# Mutating a minibinder against an AMP-binding enzyme

The target is an AMP-binding enzyme from Providencia vermicola.

Target sequence: MESLLIDHPSIKDVSVVGIPDYLLGEKIKAYIITFSEEILTLQQIRKYLLDKSVVWHKLPDQIEVVSSFEYTLVGKINKKAIR

Starting binder sequence: GPADESPAGLLAELIRLKKTGKDFEAARRIVARLRDSAHALSPADRRVLDYFIPEFDFLEEALEEIKERNQ

This is the structural model for those sequences.
């Protein structure tokens, strides 16, 4: 999924992680760094992935646009776009 | 085991289908049936259904658009 997302024209960098969820046990969340102040929505990303034949249960359940990965992810991603 | 047709049983099957990713059409039909019987769900179960309703509305529309584009 990360390789498909990195090919999206608005996405500079991406990290996909599993997050605990009381209902599903685990949800899929994508942390995204964009090239600009462009608004990128969950449904745009999900439609992009569906068009690339990603199956419905593998789609991200959440996205979060961030400036760097170090401050938003613990133990899974230690990447830093800035600093 | 055999399918549980109660609202709570249908909700449990919907959660299972989401986790396994099998049979999107079966999951879609379960959501449709639960819309008609949502009043029979506990408040907690109703919150679960409220998560799935917009998900399936989006998925149905997006998949139909992709199908039409491929015509």
């Amino acid at each position: 999924m990360e390789s498909l997302l990195i090919d999206h024209p608005s996405i500079k960098d991406v990290s996909v992680v599993g997050i605990p969820d009381y209902l599903l046990g685990e949800k899929i969340k994508a942390y995204i760094i964009t090239f600009s102040e462009e608004i990128l929505t969950l449904q745009q990303i999900r439609k992009y992935l569906l068009d690339k034949s990603v199956v419905w249960h593998k789609l991200p359940d959440q996205i979060e646009v961030v400036s760097s990965f170090e401050y938003t992810l613990v133990g899974k991603i230690n990447k830093k776009a800035i600093r | 085991g055999p399918a549980d047709e109660s609202p709570a049983g249908l909700l449990a099957e919907l959660i299972r289908l989401k986790k396994t990713g099998k049979d999107f059409e079966a999951a879609r039909r379960i959501v449709a049936r639960l819309r008609d019987s949502a009043h029979a769900l506990s408040p907690a179960d109703r919150r679960v259904l409220d998560y799935f309703i917009p998900e399936f509305d989006f998925l149905e529309e997006a998949l139909e658009e992709i199908k039409e584009r491929n015509q």

All structures and binding outcomes described here are computed predictions rather than measurements.

## 1. T to E at position 20

The first mutant, T to E at position 20, makes no appreciable difference to predicted binding. The binder's T20, in helix 1, only grazes target H57, and glutamate does the same. A side chain so marginal to the interface probably has little opportunity to use its new charge. The starting design remains the baseline.

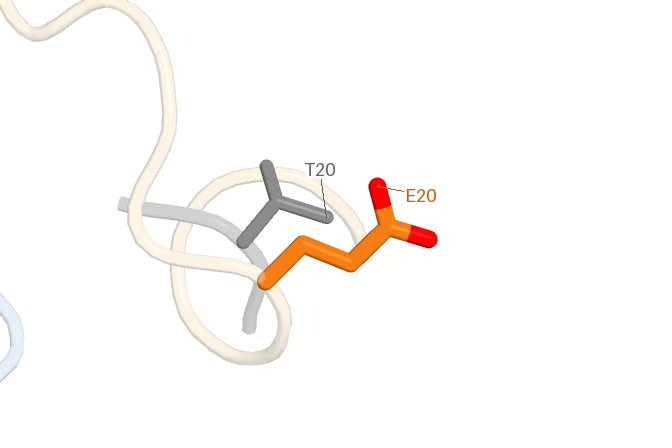
T to E at position 20, with the old side chain gray and the new one orange; target residues, blue in close-ups, are too distant to appear here. Here and below, any dashes link polar atoms that lie close in one sampled model; the text goes by what most predictions agree on, which may be fewer bonds.

## 2. G to Y at position 21 and Y to L at position 51

With G to Y at position 21 and Y to L at position 51, predicted affinity falls below the baseline. Originally, the backbone of binder loop residue G21 hydrogen-bonds to target W56, while binder Y51 in helix 3 rests against target L24 and hydrogen-bonds to target D61.

The mutant cannot be placed reliably on the target, so its contacts are unknown. Tyrosine may crowd the loop, and leucine lacks a hydroxyl for hydrogen bonding, but the two effects cannot be separated. Neither mutation is kept.

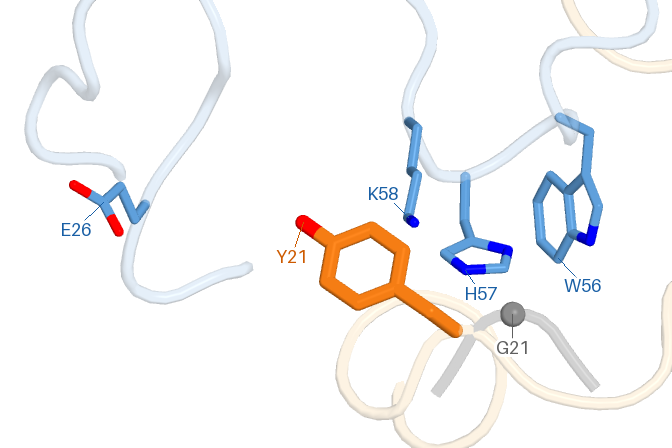
G to Y at position 21, beside target E26, W56, H57 and K58.

## 3. Y to H at position 51 and F to L at position 58

Applied together, Y to H at position 51 and F to L at position 58 are predicted to be detrimental to binding. In the baseline, binder F58 extends from helix 3 to lie against target Q43, R46, K47 and L50. Long polar side chains like the first three contain hydrocarbon segments that can support an aromatic ring.

No dependable bound structure emerges. Leucine may cover this patch less well, or histidine may fall short of Y51's partners, target L24 and D61. The baseline stands.

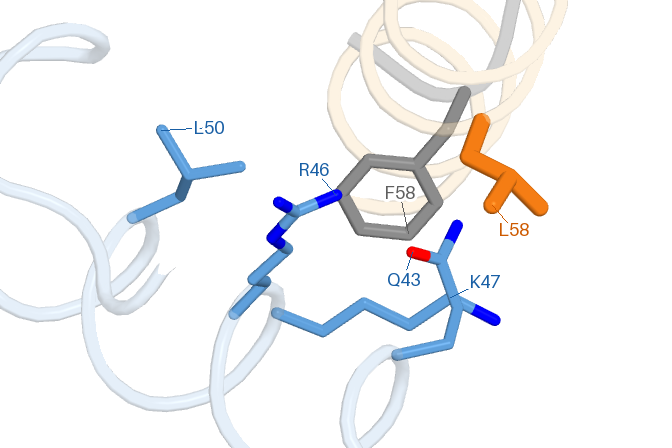
F to L at position 58, with target Q43, R46, K47 and L50.

## 4. L to Y at position 59

The predicted consequence of L to Y at position 59 is weakened binding. The binder's L59, in helix 3, makes hydrophobic contact with target L50 and W56. Where tyrosine would sit is uncertain, but its larger, rigid ring and polar tip plausibly fit poorly between these residues. Leucine is retained.

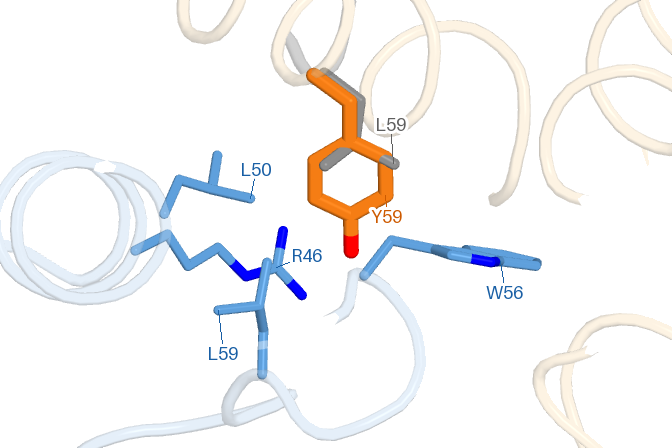
L to Y at binder position 59, with target R46, L50, W56 and L59.

## 5. F to N at position 24 and F to E at position 58

In the calculations, F to N at position 24 with F to E at position 58 is predicted to weaken binding. Binder F24, in helix 2, normally lies against target W56, while binder F58 covers the patch around target K47.

The mutant has no trustworthy bound arrangement. Glutamate might seem a good partner for target R46 and K47, but any attraction apparently fails to offset the removal of two aromatic rings, which may also support the binder's fold. Both mutations are dropped.

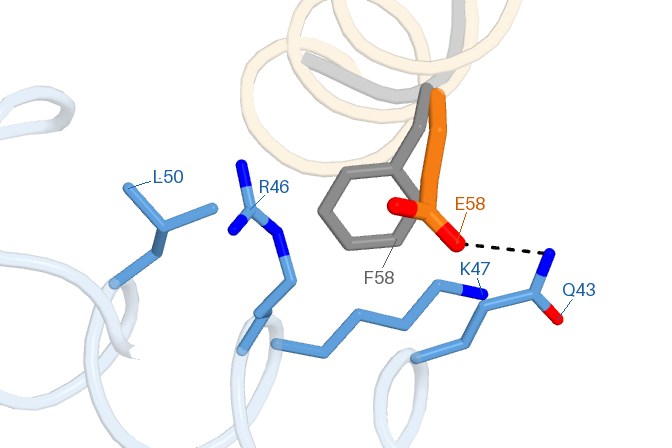
F to E at position 58, near target Q43, R46, K47 and L50.

## 6. T to N at position 20 and G to V at position 21

T to N at position 20 with G to V at position 21 seems to hurt predicted binding. The baseline has a glancing contact from binder T20 to target H57 and a backbone hydrogen bond from binder G21 to target W56; the mutant's contacts are unresolved.

Branched valine restricts backbone conformations that glycine adopts easily, so it may distort the loop. This would agree with mutant 2, although neither mutant isolates position 21. The baseline is unchanged.

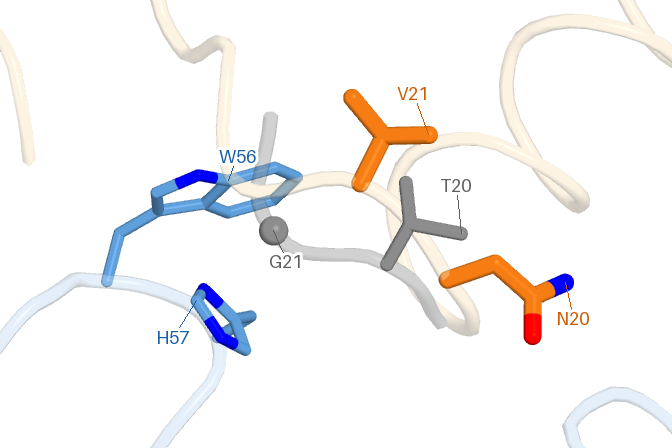
T to N at position 20 and G to V at position 21, with target W56 and H57.

## 7. K to R at position 19

K to R at position 19 leaves predicted binding about where it was. Both lysine and arginine reach from binder helix 1 to lean on target L24. Because leucine is nonpolar, the contact probably depends on the hydrocarbon stem that the two share, rather than on their charged tips. The baseline keeps lysine.

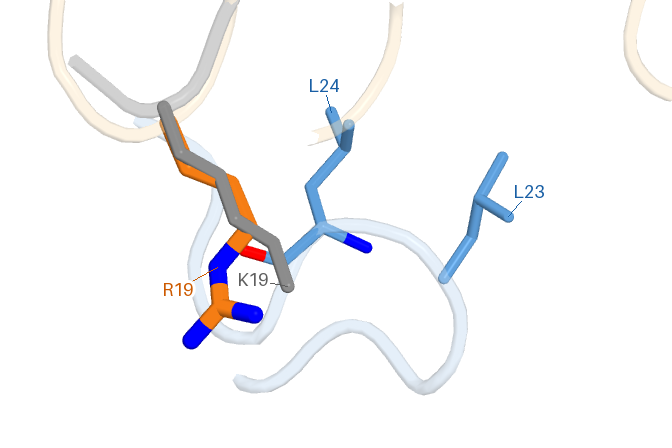
K to R at position 19, beside target L23 and L24.

## 8. L to A at position 17 and L to F at position 63

With L to A at position 17 and L to F at position 63, predicted affinity stays near the baseline. In helix 1, binder L17 skims target W56, and alanine skims both W56 and H57. In helix 3, binder F63 turns leucine's faint contact with target L50 into proper packing.

Elsewhere, binder K22 gains a backbone hydrogen bond to target W56, but binder F58 loses its packing against target L50. The gains and the loss may cancel, and neither mutation is carried forward.

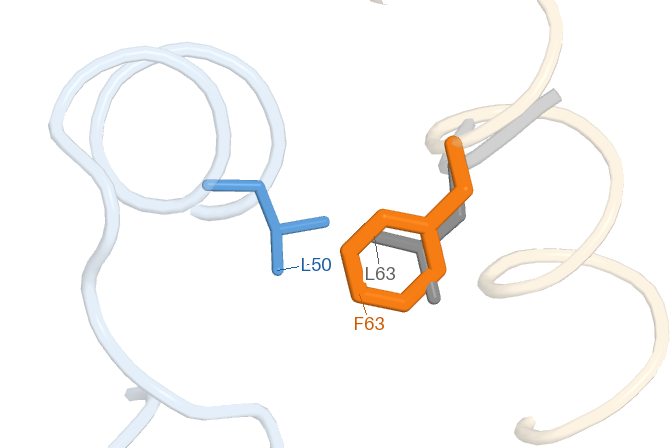
L to F at position 63, next to target L50.

## 9. K to R at position 18

Applied to this binder, K to R at position 18 is predicted to be highly beneficial for binding. Binder K18, in helix 1, lies against target L24 and W56 and forms a salt bridge with target D61. Arginine preserves these interactions and adds a hydrogen bond to the backbone of target H57. Its flat guanidinium group donates hydrogen bonds in several directions, which probably suits a site offering both a carboxylate and backbone oxygens.

Binder T20 also gains a backbone hydrogen bond to target H57, and binder A62 meets target K47. Binder Y51 loses its hydrogen bond to target D61, and binder L59 its packing with target L50. This mutant becomes the baseline.

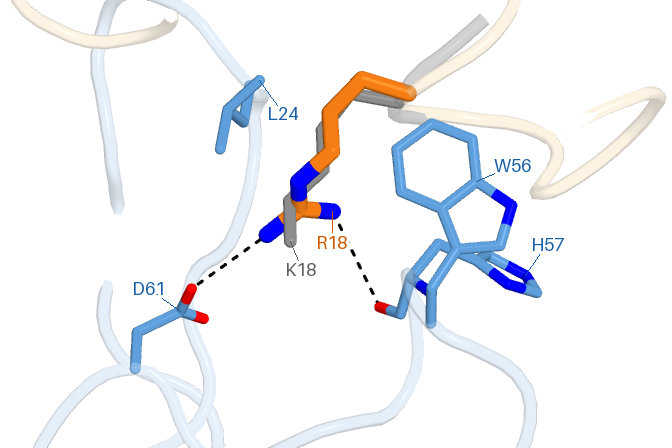
K to R at position 18, among target L24, W56, H57 and D61.

## 10. K to E at position 19 and Y to G at position 51

The predicted consequence of K to E at position 19 with Y to G at position 51 is greatly weakened binding. In the baseline, binder K19 rests on target L24, while binder Y51 now only brushes target L23, L24, K27 and D61.

The mutant's placement is too uncertain to assign contacts. Glutamate reverses a charge and shortens the nonpolar stem, while glycine removes a ring and tends to destabilize helices. Either could contribute, and both are discarded.

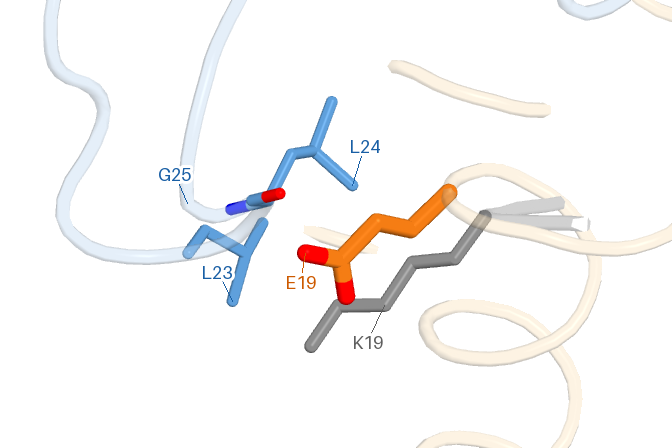
K to E at position 19, with target L23, L24 and G25.

## 11. R to K at position 18 and E to N at position 55

The calculations predict much weaker binding for R to K at position 18 with E to N at position 55. Lysine keeps arginine's contacts with target W56 and D61 but loses those with L24 and the H57 backbone. In helix 3, asparagine reduces binder E55's salt bridge with target R46 to a slight touch.

Binder Y51 and F52 gain contacts around target L24, while binder I15, K19 and T20 lose theirs. Mutant 9 suggests that restoring lysine explains much of the decline, leaving asparagine's share unknown. The baseline stands.

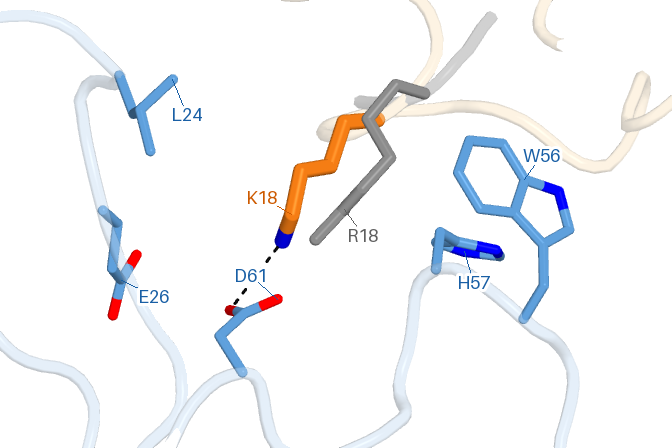
R to K at position 18, with target L24, E26, W56, H57 and D61.

## 12. L to M at position 17 and K to G at position 22

L to M at position 17 with K to G at position 22 helps predicted binding. Both original binder residues are barely in contact with target W56. Now M17 packs against it, and G22 in the loop forms a backbone hydrogen bond to it. Binder L59 regains target L50, although binder T20 and G21 lose their backbone hydrogen bonds to the target.

Flexible methionine may mold itself to the tryptophan ring while glycine lets the loop adjust. Neither can be credited alone, and both enter the baseline.

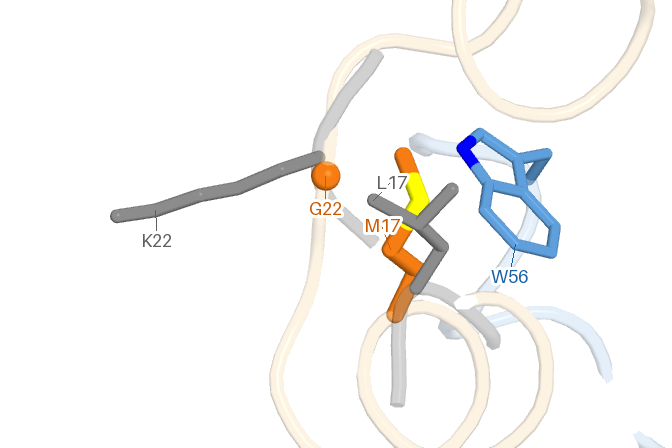
L to M at position 17 and K to G at position 22, around target W56.

## 13. G to V at position 22

G to V at position 22 impairs predicted binding. Valine retains glycine's backbone hydrogen bond to target W56, but binder M17 no longer packs against that tryptophan. The cost therefore appears indirect: a stiffer loop may shift the neighboring helix. Glycine stays.

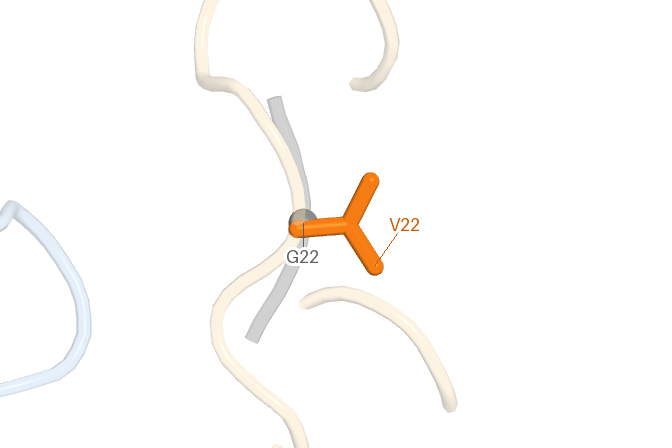
G to V at position 22, with no target residue near enough to be drawn.

## 14. R to Q at position 18 and E to D at position 65

With R to Q at position 18 and E to D at position 65, predicted affinity is diminished. Neutral glutamine still touches target W56, but gives up arginine's packing with target L24 and salt bridge to target D61. In helix 3, binder D65 preserves glutamate's salt bridge to target K47. Position 18 is thus the likelier cause, though the pairing prevents proof. Neither mutation is adopted.

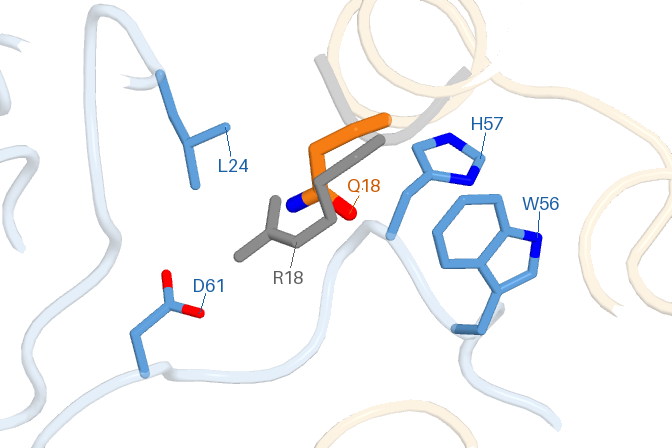
R to Q at position 18, with target L24, W56, H57 and D61.

## 15. K to P at position 19

Applied to the baseline, K to P at position 19 is predicted to be severely detrimental to binding. Lysine rests on target L24, whereas proline has no consistent target contact, and binder M17 also loses its packing with target W56. Proline lacks the backbone NH used in helical hydrogen bonds, so it probably distorts this end of helix 1. Lysine is retained.

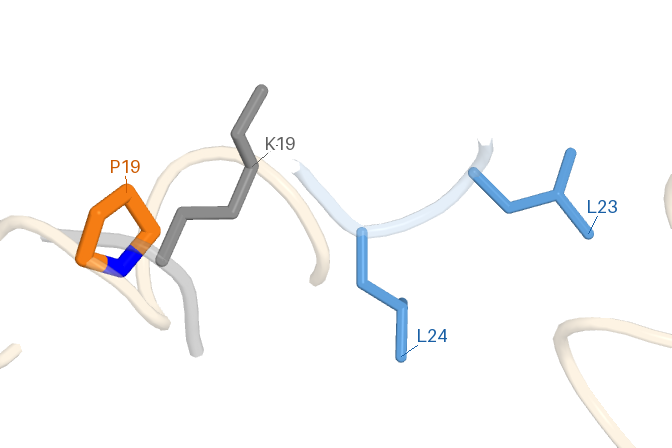
K to P at position 19, beside target L23 and L24.

## 16. I to R at position 15 and E to M at position 55

The predicted consequence of I to R at position 15 with E to M at position 55 is strengthened binding. In helix 1, binder R15 exchanges isoleucine's packing against target L23 for a hydrogen bond to that residue's backbone. Binder M55 replaces a salt bridge to target R46 with packing against it.

Binder R18 gains a hydrogen bond to the backbone of target E26, and binder Y51 gains a hydrogen bond to target R46 and packing with target D61. Binder F58 and L59 lose their packing with target R46 and W56, respectively. Salt bridges carry a cost in displaced water, so trading one for this network may be favorable, but the individual contributions are unresolved. Both mutations join the baseline.

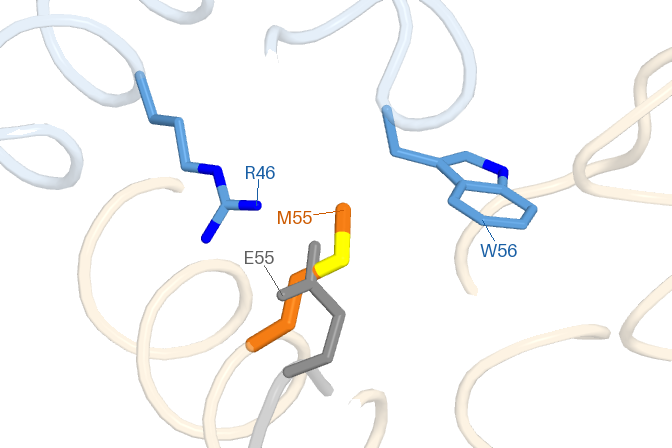
E to M at position 55, with target R46 and W56.

## 17. I to V at position 66

In the calculations, I to V at position 66 is predicted to weaken binding. Both side chains reach from helix 3 to target L50 and D51, so the local contacts do not explain the result. However, binder L59 loses its packing with target L59, and binder A62 with target K47, suggesting that the smaller valine changes how the helix sits. Isoleucine stays.

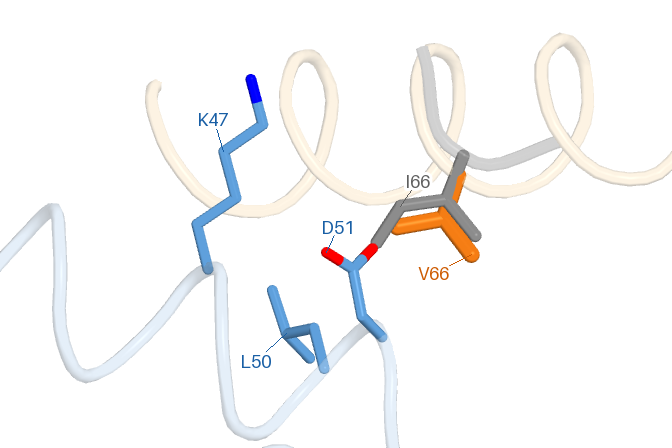
I to V at position 66, near target K47, L50 and D51.

## 18. F to N at position 58 and L to Y at position 63

F to N at position 58 with L to Y at position 63 appears to hurt predicted binding. Binder F58 spans target Q43 and K47, whereas asparagine engages only Q43, through packing and a backbone hydrogen bond. Binder Y63, like leucine, lies against target L50.

Binder Y51 and M55 both lose their interactions with target R46, and binder L59 trades target L50 for W56. The F58 ring may help seat helix 3, although it is never mutated alone. The baseline stands.

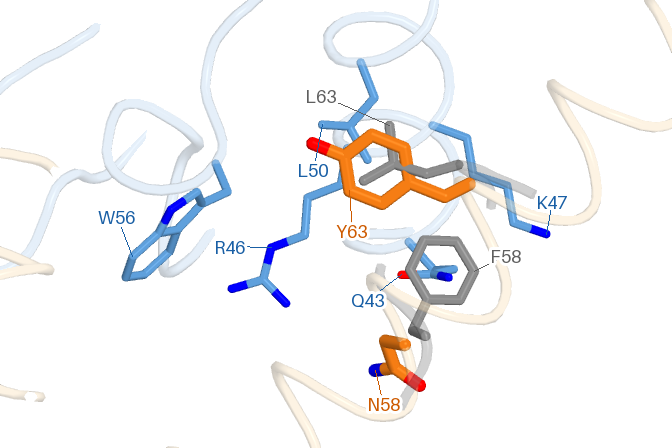
F to N at position 58 and L to Y at position 63, with target Q43, R46, K47, L50 and W56.

## 19. L to V at position 59

L to V at position 59 leaves predicted binding essentially unchanged. Valine keeps leucine's contact with target L50 but not that with target L59. Meanwhile, binder M55 gains packing with target W56, and binder F58 with target R46. Neighbors can apparently compensate for a smaller side chain here, in contrast to the bulky tyrosine of mutant 4. The baseline keeps leucine.

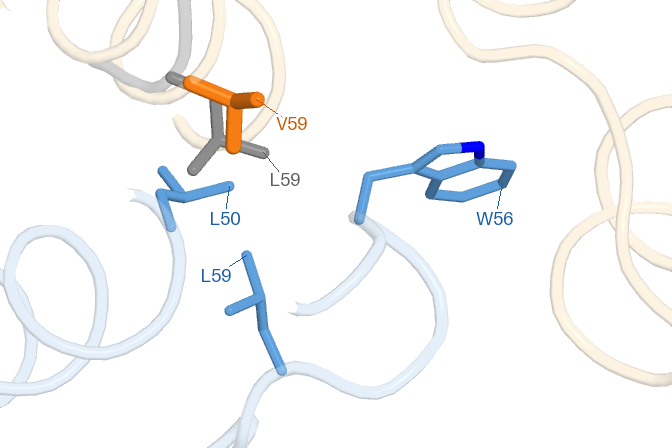
L to V at binder position 59, with target L50, W56 and L59.

## The best design and what the target favors

The best design is mutant 16, which is predicted to bind far better than the starting binder. It carries I to R at position 15, L to M at position 17, K to R at position 18, K to G at position 22 and E to M at position 55.

Final binder sequence: GPADESPAGLLAELRRMRKTGGDFEAARRIVARLRDSAHALSPADRRVLDYFIPMFDFLEEALEEIKERNQ

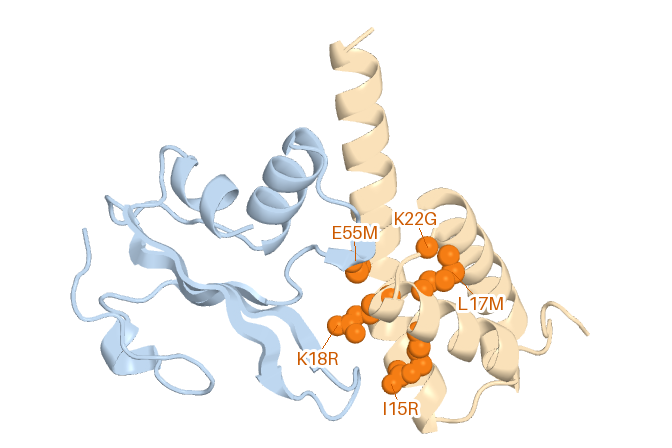
The final complex, with the target pale blue, the binder pale orange and the side chains that differ from the start as orange spheres.

The predictions most clearly favor arginine at binder position 18, where it combines packing against target L24 and W56, a salt bridge to target D61 and a hydrogen bond to the target backbone. They also favor surrounding target W56 with nonpolar side chains, here binder M17, F24, A27 and F56, beside a flexible loop with glycine at position 22 and probably 21. Binder R15 and M55 are favored as a pair, one bonding to the backbone of target L23 and the other lying against target R46.

Along binder helix 3, the favored design has tyrosine at 51 to hydrogen-bond with target R46 and D61, an aromatic ring at 58, a modest aliphatic residue at 59 and isoleucine at 66. Binder E65 and R69 complement the charges of target K47 and D51, although their value is not tested separately.

The predictions argue against proline at binder position 19, valine at 22 or 66, and tyrosine at 59. With less certainty, since the evidence comes from paired mutations, they also discourage replacing G21 or giving up the binder's F24, Y51 and F58.